Designing a minibinder against a Microbacterium TfoX domain protein

Our target was a TfoX N-terminal domain-containing protein from Microbacterium.

The target sequence: MAYDEELADRIRAYAPVSDDATEMKMFGGIAWMLRGHMYAGITRSSLMVPVGRDGMDEAIARGAKPMTMGSKTMAGFVTVDDPTDEQLAEWIGASVERVAQLPPKEKNPKRATA

The starting minibinder: QRRLFRFAASPERIERYGRLFDAAFRRRRRRGDPNAEEYYDKAQLAVMRMLTDPEIERHFERFFELIERLQDNLALWEDLKRLVDRILD

Co-folded model of the target and the binder:
């Protein structure tokens, strides 16, 4: 099970150049992280963007589709099928900007989680 | 330069447990489980939600525990499906 590697290469062209940015392979997919927050991913052949539950209406108005699981939607996530380079730049840029406003998820827990 | 960020689960753990899950999925598919393909897809979405939603990220440890135990007890596949459904609900 693999993700669209050509799409992944195209996404990398718009990924932030930062020591704080990483890729994460996951369960047949790939996601892009900035400071511990996901800003993009691939599910099968579609660009996936986490927009938050509050961001769904705006994202749909801008032409993305809600991510679905059969007849149900996965709130807080949208997809863009067959994205153009302009769409990649726009969606990834906006998502990176949103994630950059979040507090970094620093690896310094005061105690182990149960 | 190594600023280590807290993920709900480390990239190494996700990749490792993804491989274990993939092996269990192949065993279930081989046995003709009618839902195997559905839950293969759903597990990926569940990981995405756990990585993005702080209210849901607590489920990572149980999720990984079930995947690890699946290696010795494939019947736990049904428990994993139920957890995945809860995560995505």
């Amino acid at each position: 099970m693999a993700y669209d590697e050509e799409l992944a290469d195209r996404i990398r062209a718009y990924a932030p150049v930062s020591d704080d940015a990483t890729e994460m392979k996951m369960f047949g997919g790939i996601a892009w992280m900035l400071r511990g927050h996901m800003y993009a991913g691939i599910t099968r052949s579609s660009l996936m963007v986490p927009v938050g539950r509050d961001g769904m209406d705006e994202a749909i108005a801008r032409g993305a589709k809600p991510m679905t699981m059969g007849s149900k939607t996965m709130a807080g996530f949208v997809t863009v099928d067959d994205p153009t380079d302009e769409q990649l730049a726009e969606w990834i840029g906006a998502s990176v900007e949103r994630v950059a406003q979040l507090p970094p998820k620093e690896k310094n827990p005061k105690r182990a989680t149960a | 330069q190594r600023r280590l960020f807290r993920f709900a689960a480390s990239p190494e753990r996700i990749e490792r447990y993804g491989r274990l899950f993939d092996a269990a999925f192949r065993r279930r598919r081989r046995r003709g489980d009618p839902n195997a393909e559905e839950y293969y897809d759903k597990a990926q979405l569940a990981v995405m939600r756990m990585l993005t939603d702080p209210e849901i990220e607590r489920h990572f440890e149980r999720f990984f525990e079930l995947i690890e135990r699946l290696q010795d007890n494939l019947a736990l596949w049904e428990d994993l499906k139920r957890l995945v459904d809860r995560i995505l609900d």

Nobody measured binding here; every structure and outcome was a computer prediction.

The first variant made the replacement D41E in the binder's third helix, where Asp41 formed a salt bridge with the target's Arg44. Provided D41E was present, the binder's hold was predicted to stay about the same. Glu41 made the same bridge, suggesting that either length of acid could reach. The starting design remained our baseline, the design to beat.

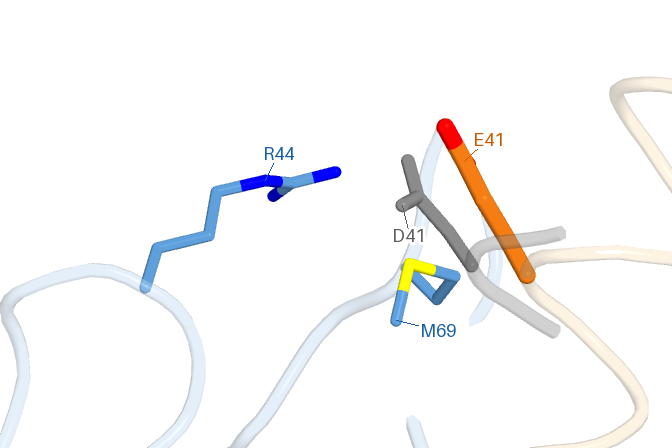
D41E near the target's Arg44 and Met69, with the old side chain in gray, the new one in orange and target residues in blue. Each close-up shows one of several predicted models, with close polar atoms joined by dashes; only those that persist from model to model count as bonds in the text.

Next came V47W and T52Y in the third helix, with F63Y in the fourth. Val47 had rested against the target's Met26 and Phe27, Thr52 against its Met38 and Phe77, and Phe63 against its Phe27. In summary, the prediction was a setback. Trp47 added the target's Met24 and Tyr63 stayed on Phe27, but Tyr52 lost Met38. The larger side chains may have crowded the interface, though we could not blame any one of them.

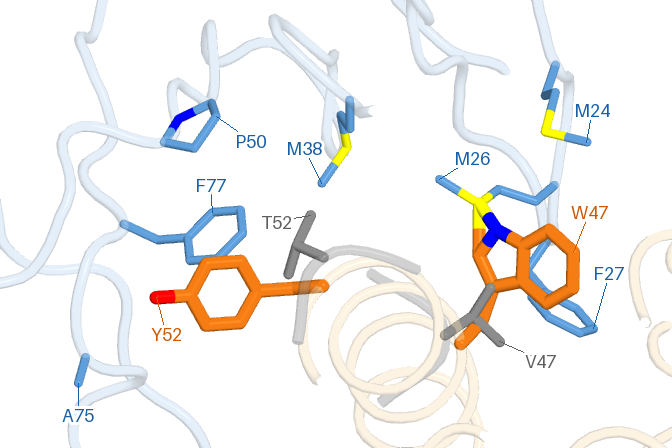
V47W and T52Y among target residues including Met24, Met26, Phe27, Met38 and Phe77.

The replacement R49V removed a third-helix arginine that sat near another positive charge, the target's Arg53. The computed affinity roughly equaled that of the baseline. Val49 only grazed the target's Met74, and the binder's Leu45 lost contact with that methionine. Perhaps the repulsion had cost little to begin with. Arg49 stayed.

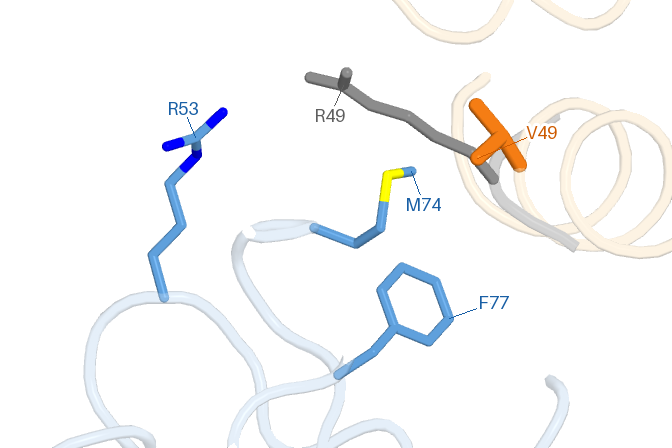
R49V beside the target's Arg53, Met74 and Phe77.

The next variant combined G18T, M48F and E61R, in the second, third and fourth helices. Gly18 had hardly reached the target's Phe27, the binder's Met48 lay against the target's Met26, Met38, Thr43 and Met48, and Glu61 had no steady partner. The predicted consequence was strengthened binding, and all three replacements entered the baseline.

Thr18 now leaned on the target's Phe27 and hydrogen-bonded to its backbone. Phe48 kept the methionine contacts, gave up Thr43 and reached the target's Met67 and Phe77, while Arg61 stayed clear of the interface. A new hydrogen bond and an aromatic ring among methionines were both plausible contributors, but this variant could not separate them.

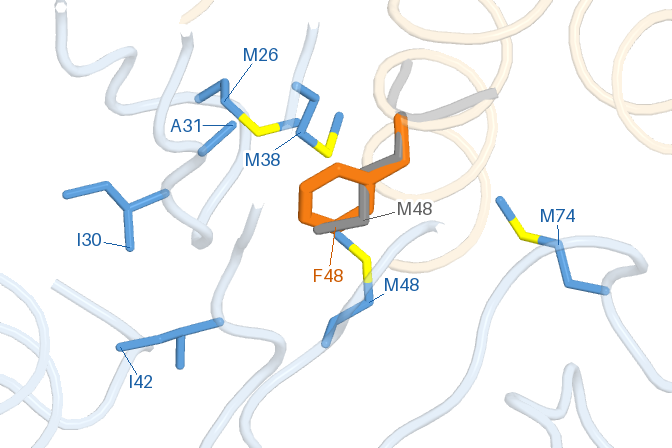
M48F amid target residues including Met26, Met38, Met48 and Met74.

Then came R49K, at the arginine that still sat near the target's Arg53 and now also touched its Met74. Checked in silico, this looked like a wash. Lys49 merely brushed the target's Met74 and Phe77. With valine and lysine both tolerated, the position seemed to contribute little, and the baseline was unchanged.

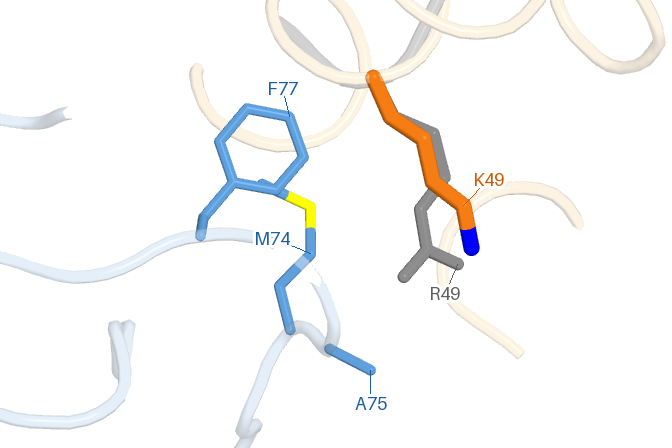
R49K beside the target's Met74, Ala75 and Phe77.

The replacement Q44L altered a third-helix glutamine that hydrogen-bonded to the target's Thr43 and to the backbone of its Phe27. With Q44L present, the binder's grip was expected to hold about level. Leu44 lay against the target's Met26, Phe27 and Gly29, so nonpolar contact may have roughly repaid the lost hydrogen bonds. The baseline kept Gln44.

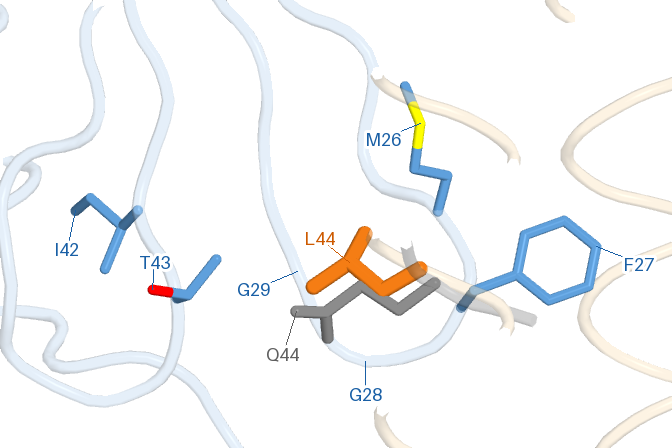
Q44L with the target's Met26 to Gly29, Ile42 and Thr43.

Another variant joined A9D in the first helix to Y17L and T18V in the second. Ala9 had lightly touched the target's Met24 and Tyr17 its Phe27, while Thr18 bonded to the Phe27 backbone. The computed verdict on the trio was a setback. The binder shifted on the target, Asp9 found no steady partner, and Leu17 remained peripheral. Val18 still touched Phe27, but valine lacks threonine's hydroxyl, and the missing hydrogen bond was one possible cause.

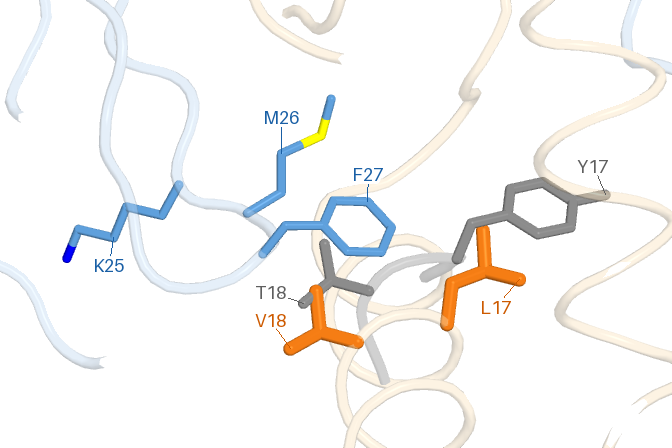
T18V and Y17L near the target's Lys25, Met26 and Phe27.

Next, T18F came with Q1V and R3M in the binder's opening loop. Gln1 had no lasting contact, Arg3 skimmed the target's Glu106, and Thr18 held its bond to the target's Phe27. The modelled affinity trailed that of the baseline. Phe18 lay against the target's Met26 and Phe27, while Val1 and Met3 made little or no contact. The added nonpolar surface may not have made up for the hydrogen bond, although the loop replacements could also have mattered.

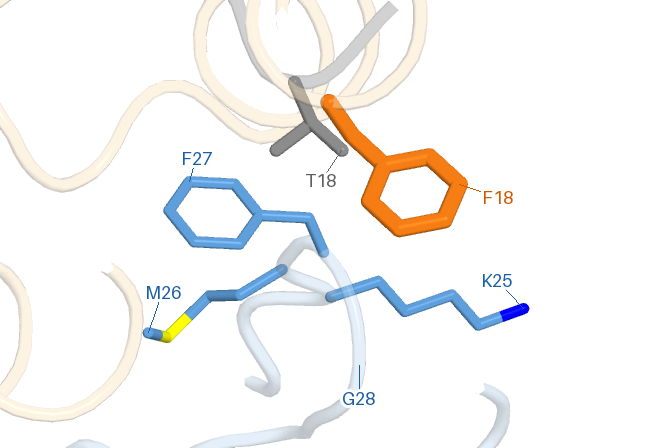
T18F beside the target's Lys25, Met26, Phe27 and Gly28.

The fourth helix then received E57W, F63L and I67F. Glu57 had formed a salt bridge with the target's Lys105, and Phe63 and Ile67 both touched its Phe27. The consequence in the prediction was greatly weakened binding. Phe67 stayed against Phe27, but neither Trp57 nor Leu63 held on to the target. Losing a charge pair along with part of the enclosure around Phe27 offered a likely explanation.

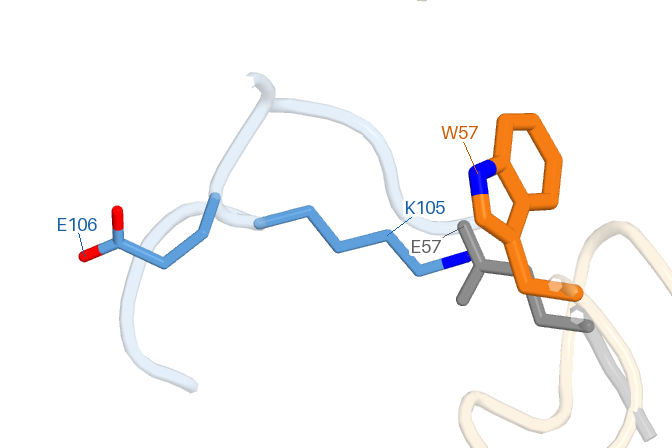
E57W near the target's Lys105 and Glu106.

The replacement F48L changed only the binder's Phe48, which sat among the target's Met26, Met38, Met48, Met67 and Phe77. Checked by computation, it looked like a downgrade. Leu48 no longer reached Met67 or Phe77, though it kept the other contacts. This suggested that being hydrophobic was not enough, and that the broad ring filled this patch better.

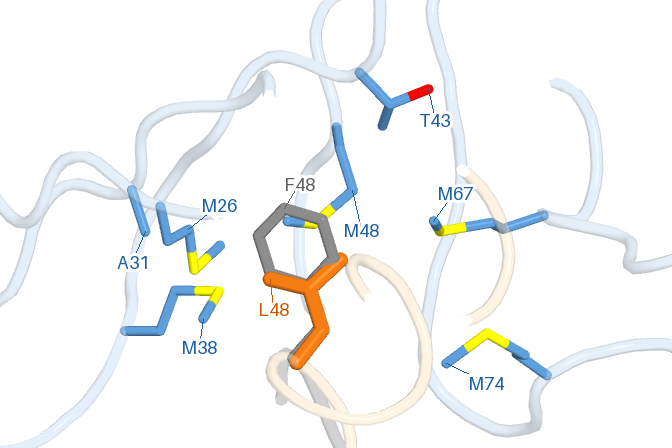
F48L among target residues including Met26, Met38, Met48 and Met67.

The following variant carried Q1W, T18K and F63I. Gln1 had been free of the target, whereas Thr18 and Phe63 both engaged its Phe27. With these three in place, the binder's hold was predicted to loosen sharply. No reliable bound arrangement emerged, so there were no new contacts to interpret. Disturbing two neighbors of Phe27, one with a charge, was a possible cause but only a guess.

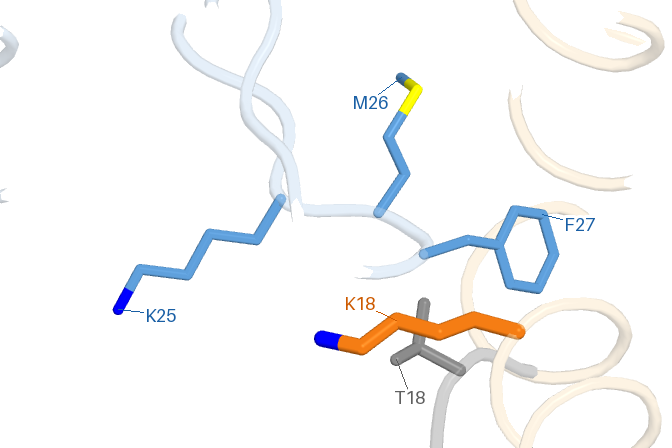
T18K with the target's Lys25, Met26 and Phe27.

The replacement I14M fell in the second helix, where Ile14 touched the target's Met26. In summary, I14M was a predicted improvement, and it joined the baseline. Met14 spanned the target's Met24, Met26 and Phe27, and the binder's Thr52 picked up the target's Pro50. A longer, unbranched side chain probably followed the surface of that target strand more easily than isoleucine could.

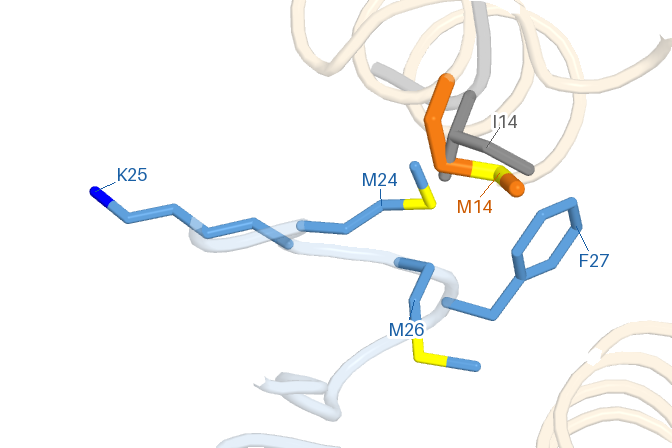
I14M alongside the target's Met24, Lys25, Met26 and Phe27.

Back in the third helix, L45A shortened a leucine that lay against the target's loop residues Met67, Met69 and Met74. The expected affinity about matched that of the baseline. Ala45 lost Met67 but kept Met69 and Met74, so the extra bulk seemed dispensable. The replacement was not carried forward.

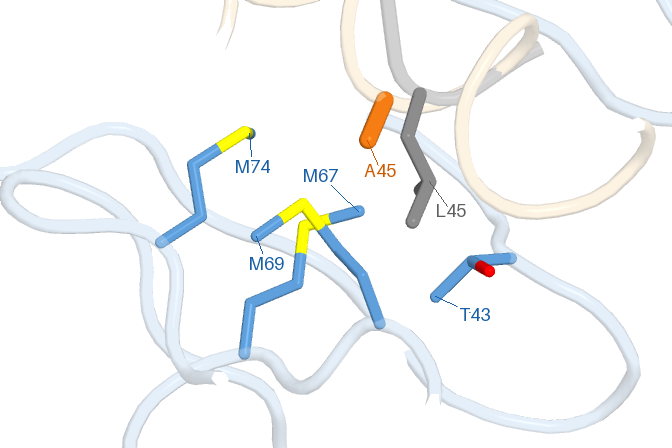
L45A facing the target's Thr43, Met67, Met69 and Met74.

Further along that helix came L51Y. Leu51 nestled against the target's Met24 and Met33, and its backbone hydrogen-bonded to the target's Lys105. The modelled consequence was much weaker binding. Tyr51 kept those contacts and even added the target's Met26, but the binder shifted, its Tyr40 leaving the target's Phe27 and its Leu88 leaving Met69. The larger, polar-tipped ring may have fitted only by displacing the rest of the interface.

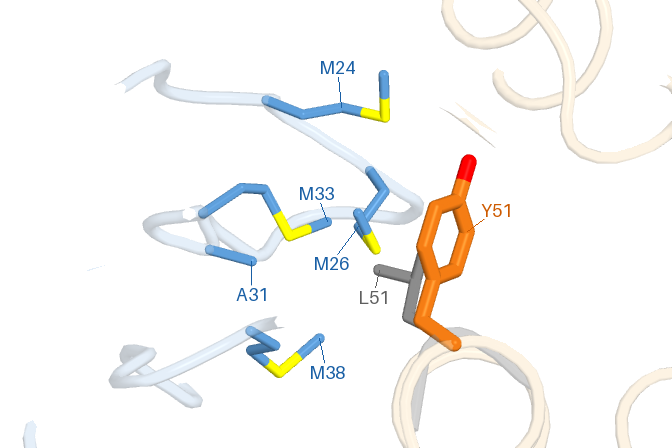
L51Y among the target's Met24, Met26, Ala31, Met33 and Met38.

The replacement Q44M returned us to Gln44, still hydrogen-bonded to the target's Thr43 and Phe27 backbone. Examined in silico, it looked like a downgrade. Met44 touched the target's Phe27, Gly29 and Thr43, and the binder's Tyr40 lost the target's Met1. Apparently this flexible side chain did not fit well enough to repay the hydrogen bonds.

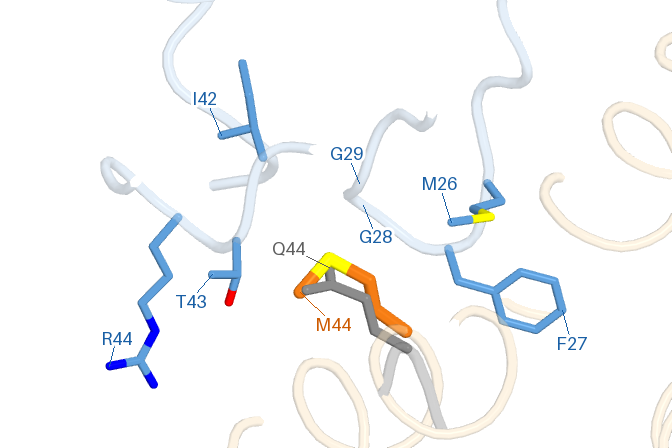
Q44M near target residues including Phe27, Gly29, Thr43 and Arg44.

Then Q44L came up again, removing the same glutamine hydrogen bonds, now in a binder carrying Met14. Provided Q44L was present, the hold was predicted to tighten, and this became the baseline. Leu44 contacted the target's Met26, Phe27, Gly29 and, this time, Thr43. The binder's Arg6 gained a salt bridge to the target's Glu106, although Met14 let go of Met24 and Phe27.

Leucine's branched shape may have suited this spot better than methionine, which had missed the target's Met26. Since the same replacement had been neutral with Ile14, its benefit seemed to depend on the surrounding design.

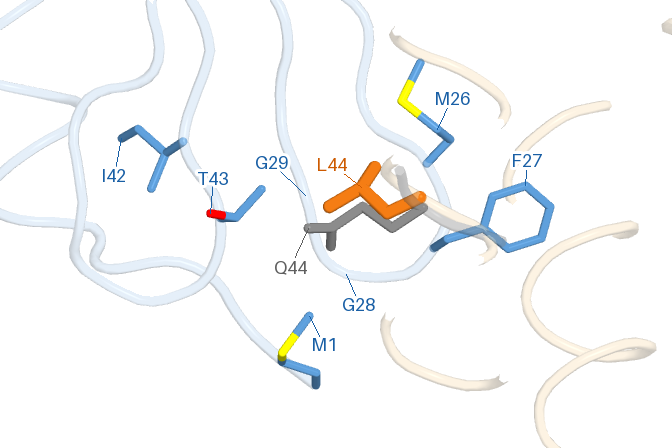
Q44L with target residues including Met1, Met26, Phe27, Gly29 and Thr43.

The replacement A9P fell in the first helix, where Ala9 made only glancing contact with the target's Met24. The prediction amounted to a large setback. Pro9 touched Met24 just as lightly, but nearby the binder's Phe5, Arg6 and Ala8 lost the target's Gly36, Glu106 and Met24, respectively. Proline restricts the backbone and lacks an amide hydrogen, so it probably distorted this segment.

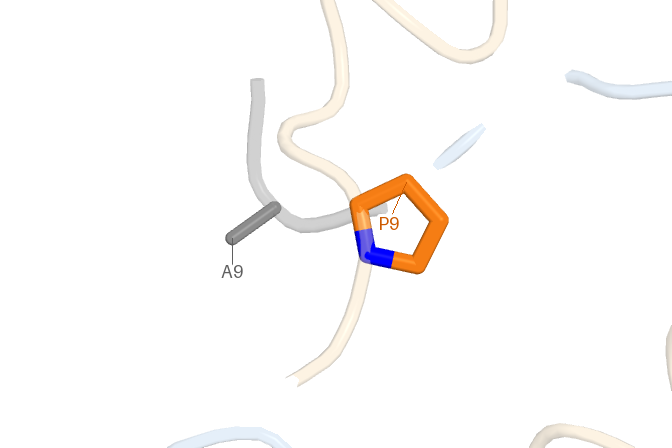
A9P, with the old binder laid onto the new pose and no target residue close enough to draw.

The best design overall thus carried I14M, G18T, Q44L, M48F and E61R. It was predicted to bind far better than the start, with a confidently modelled interface.

Its sequence: QRRLFRFAASPERMERYTRLFDAAFRRRRRRGDPNAEEYYDKALLAVFRMLTDPEIERHFRRFFELIERLQDNLALWEDLKRLVDRILD

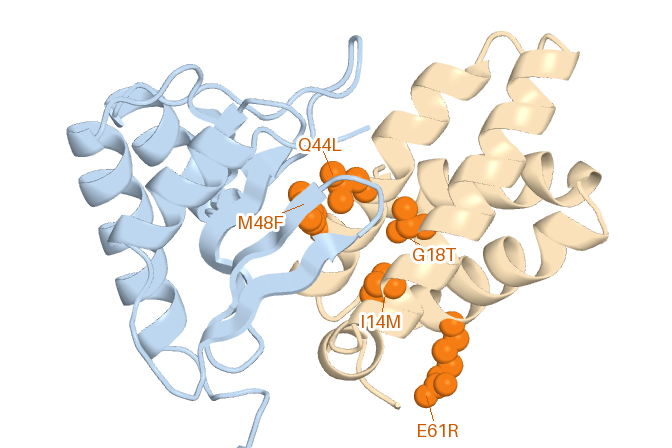
The whole final complex, with the target in pale blue, the binder in pale orange and the side chains that differ from the start as orange spheres.

So what did this target want? The predictions favored well-fitted nonpolar side chains over its methionine-rich surface: on the binder, phenylalanine rather than leucine at 48, methionine at 14, leucine at 51 and, once Met14 was present, leucine at 44. They also favored designs that surrounded the target's Phe27 with the binder's Phe21, Val47, Phe63 and Ile67 and bonded its backbone through Thr18, although none of those positions was changed alone. Elsewhere they were more relaxed, accepting either acid at 41, alanine at 45, and valine or lysine at 49.

The predictions argued against proline at binder position 9, tyrosine at 51 and methionine at 44. Less certainly, because the replacements came in groups, they disfavored large aromatics at 47 and 52, and giving up the Thr18 hydroxyl, the Glu57 charge or Phe63. Throughout, they appeared to favor a side chain's fit over its sheer size.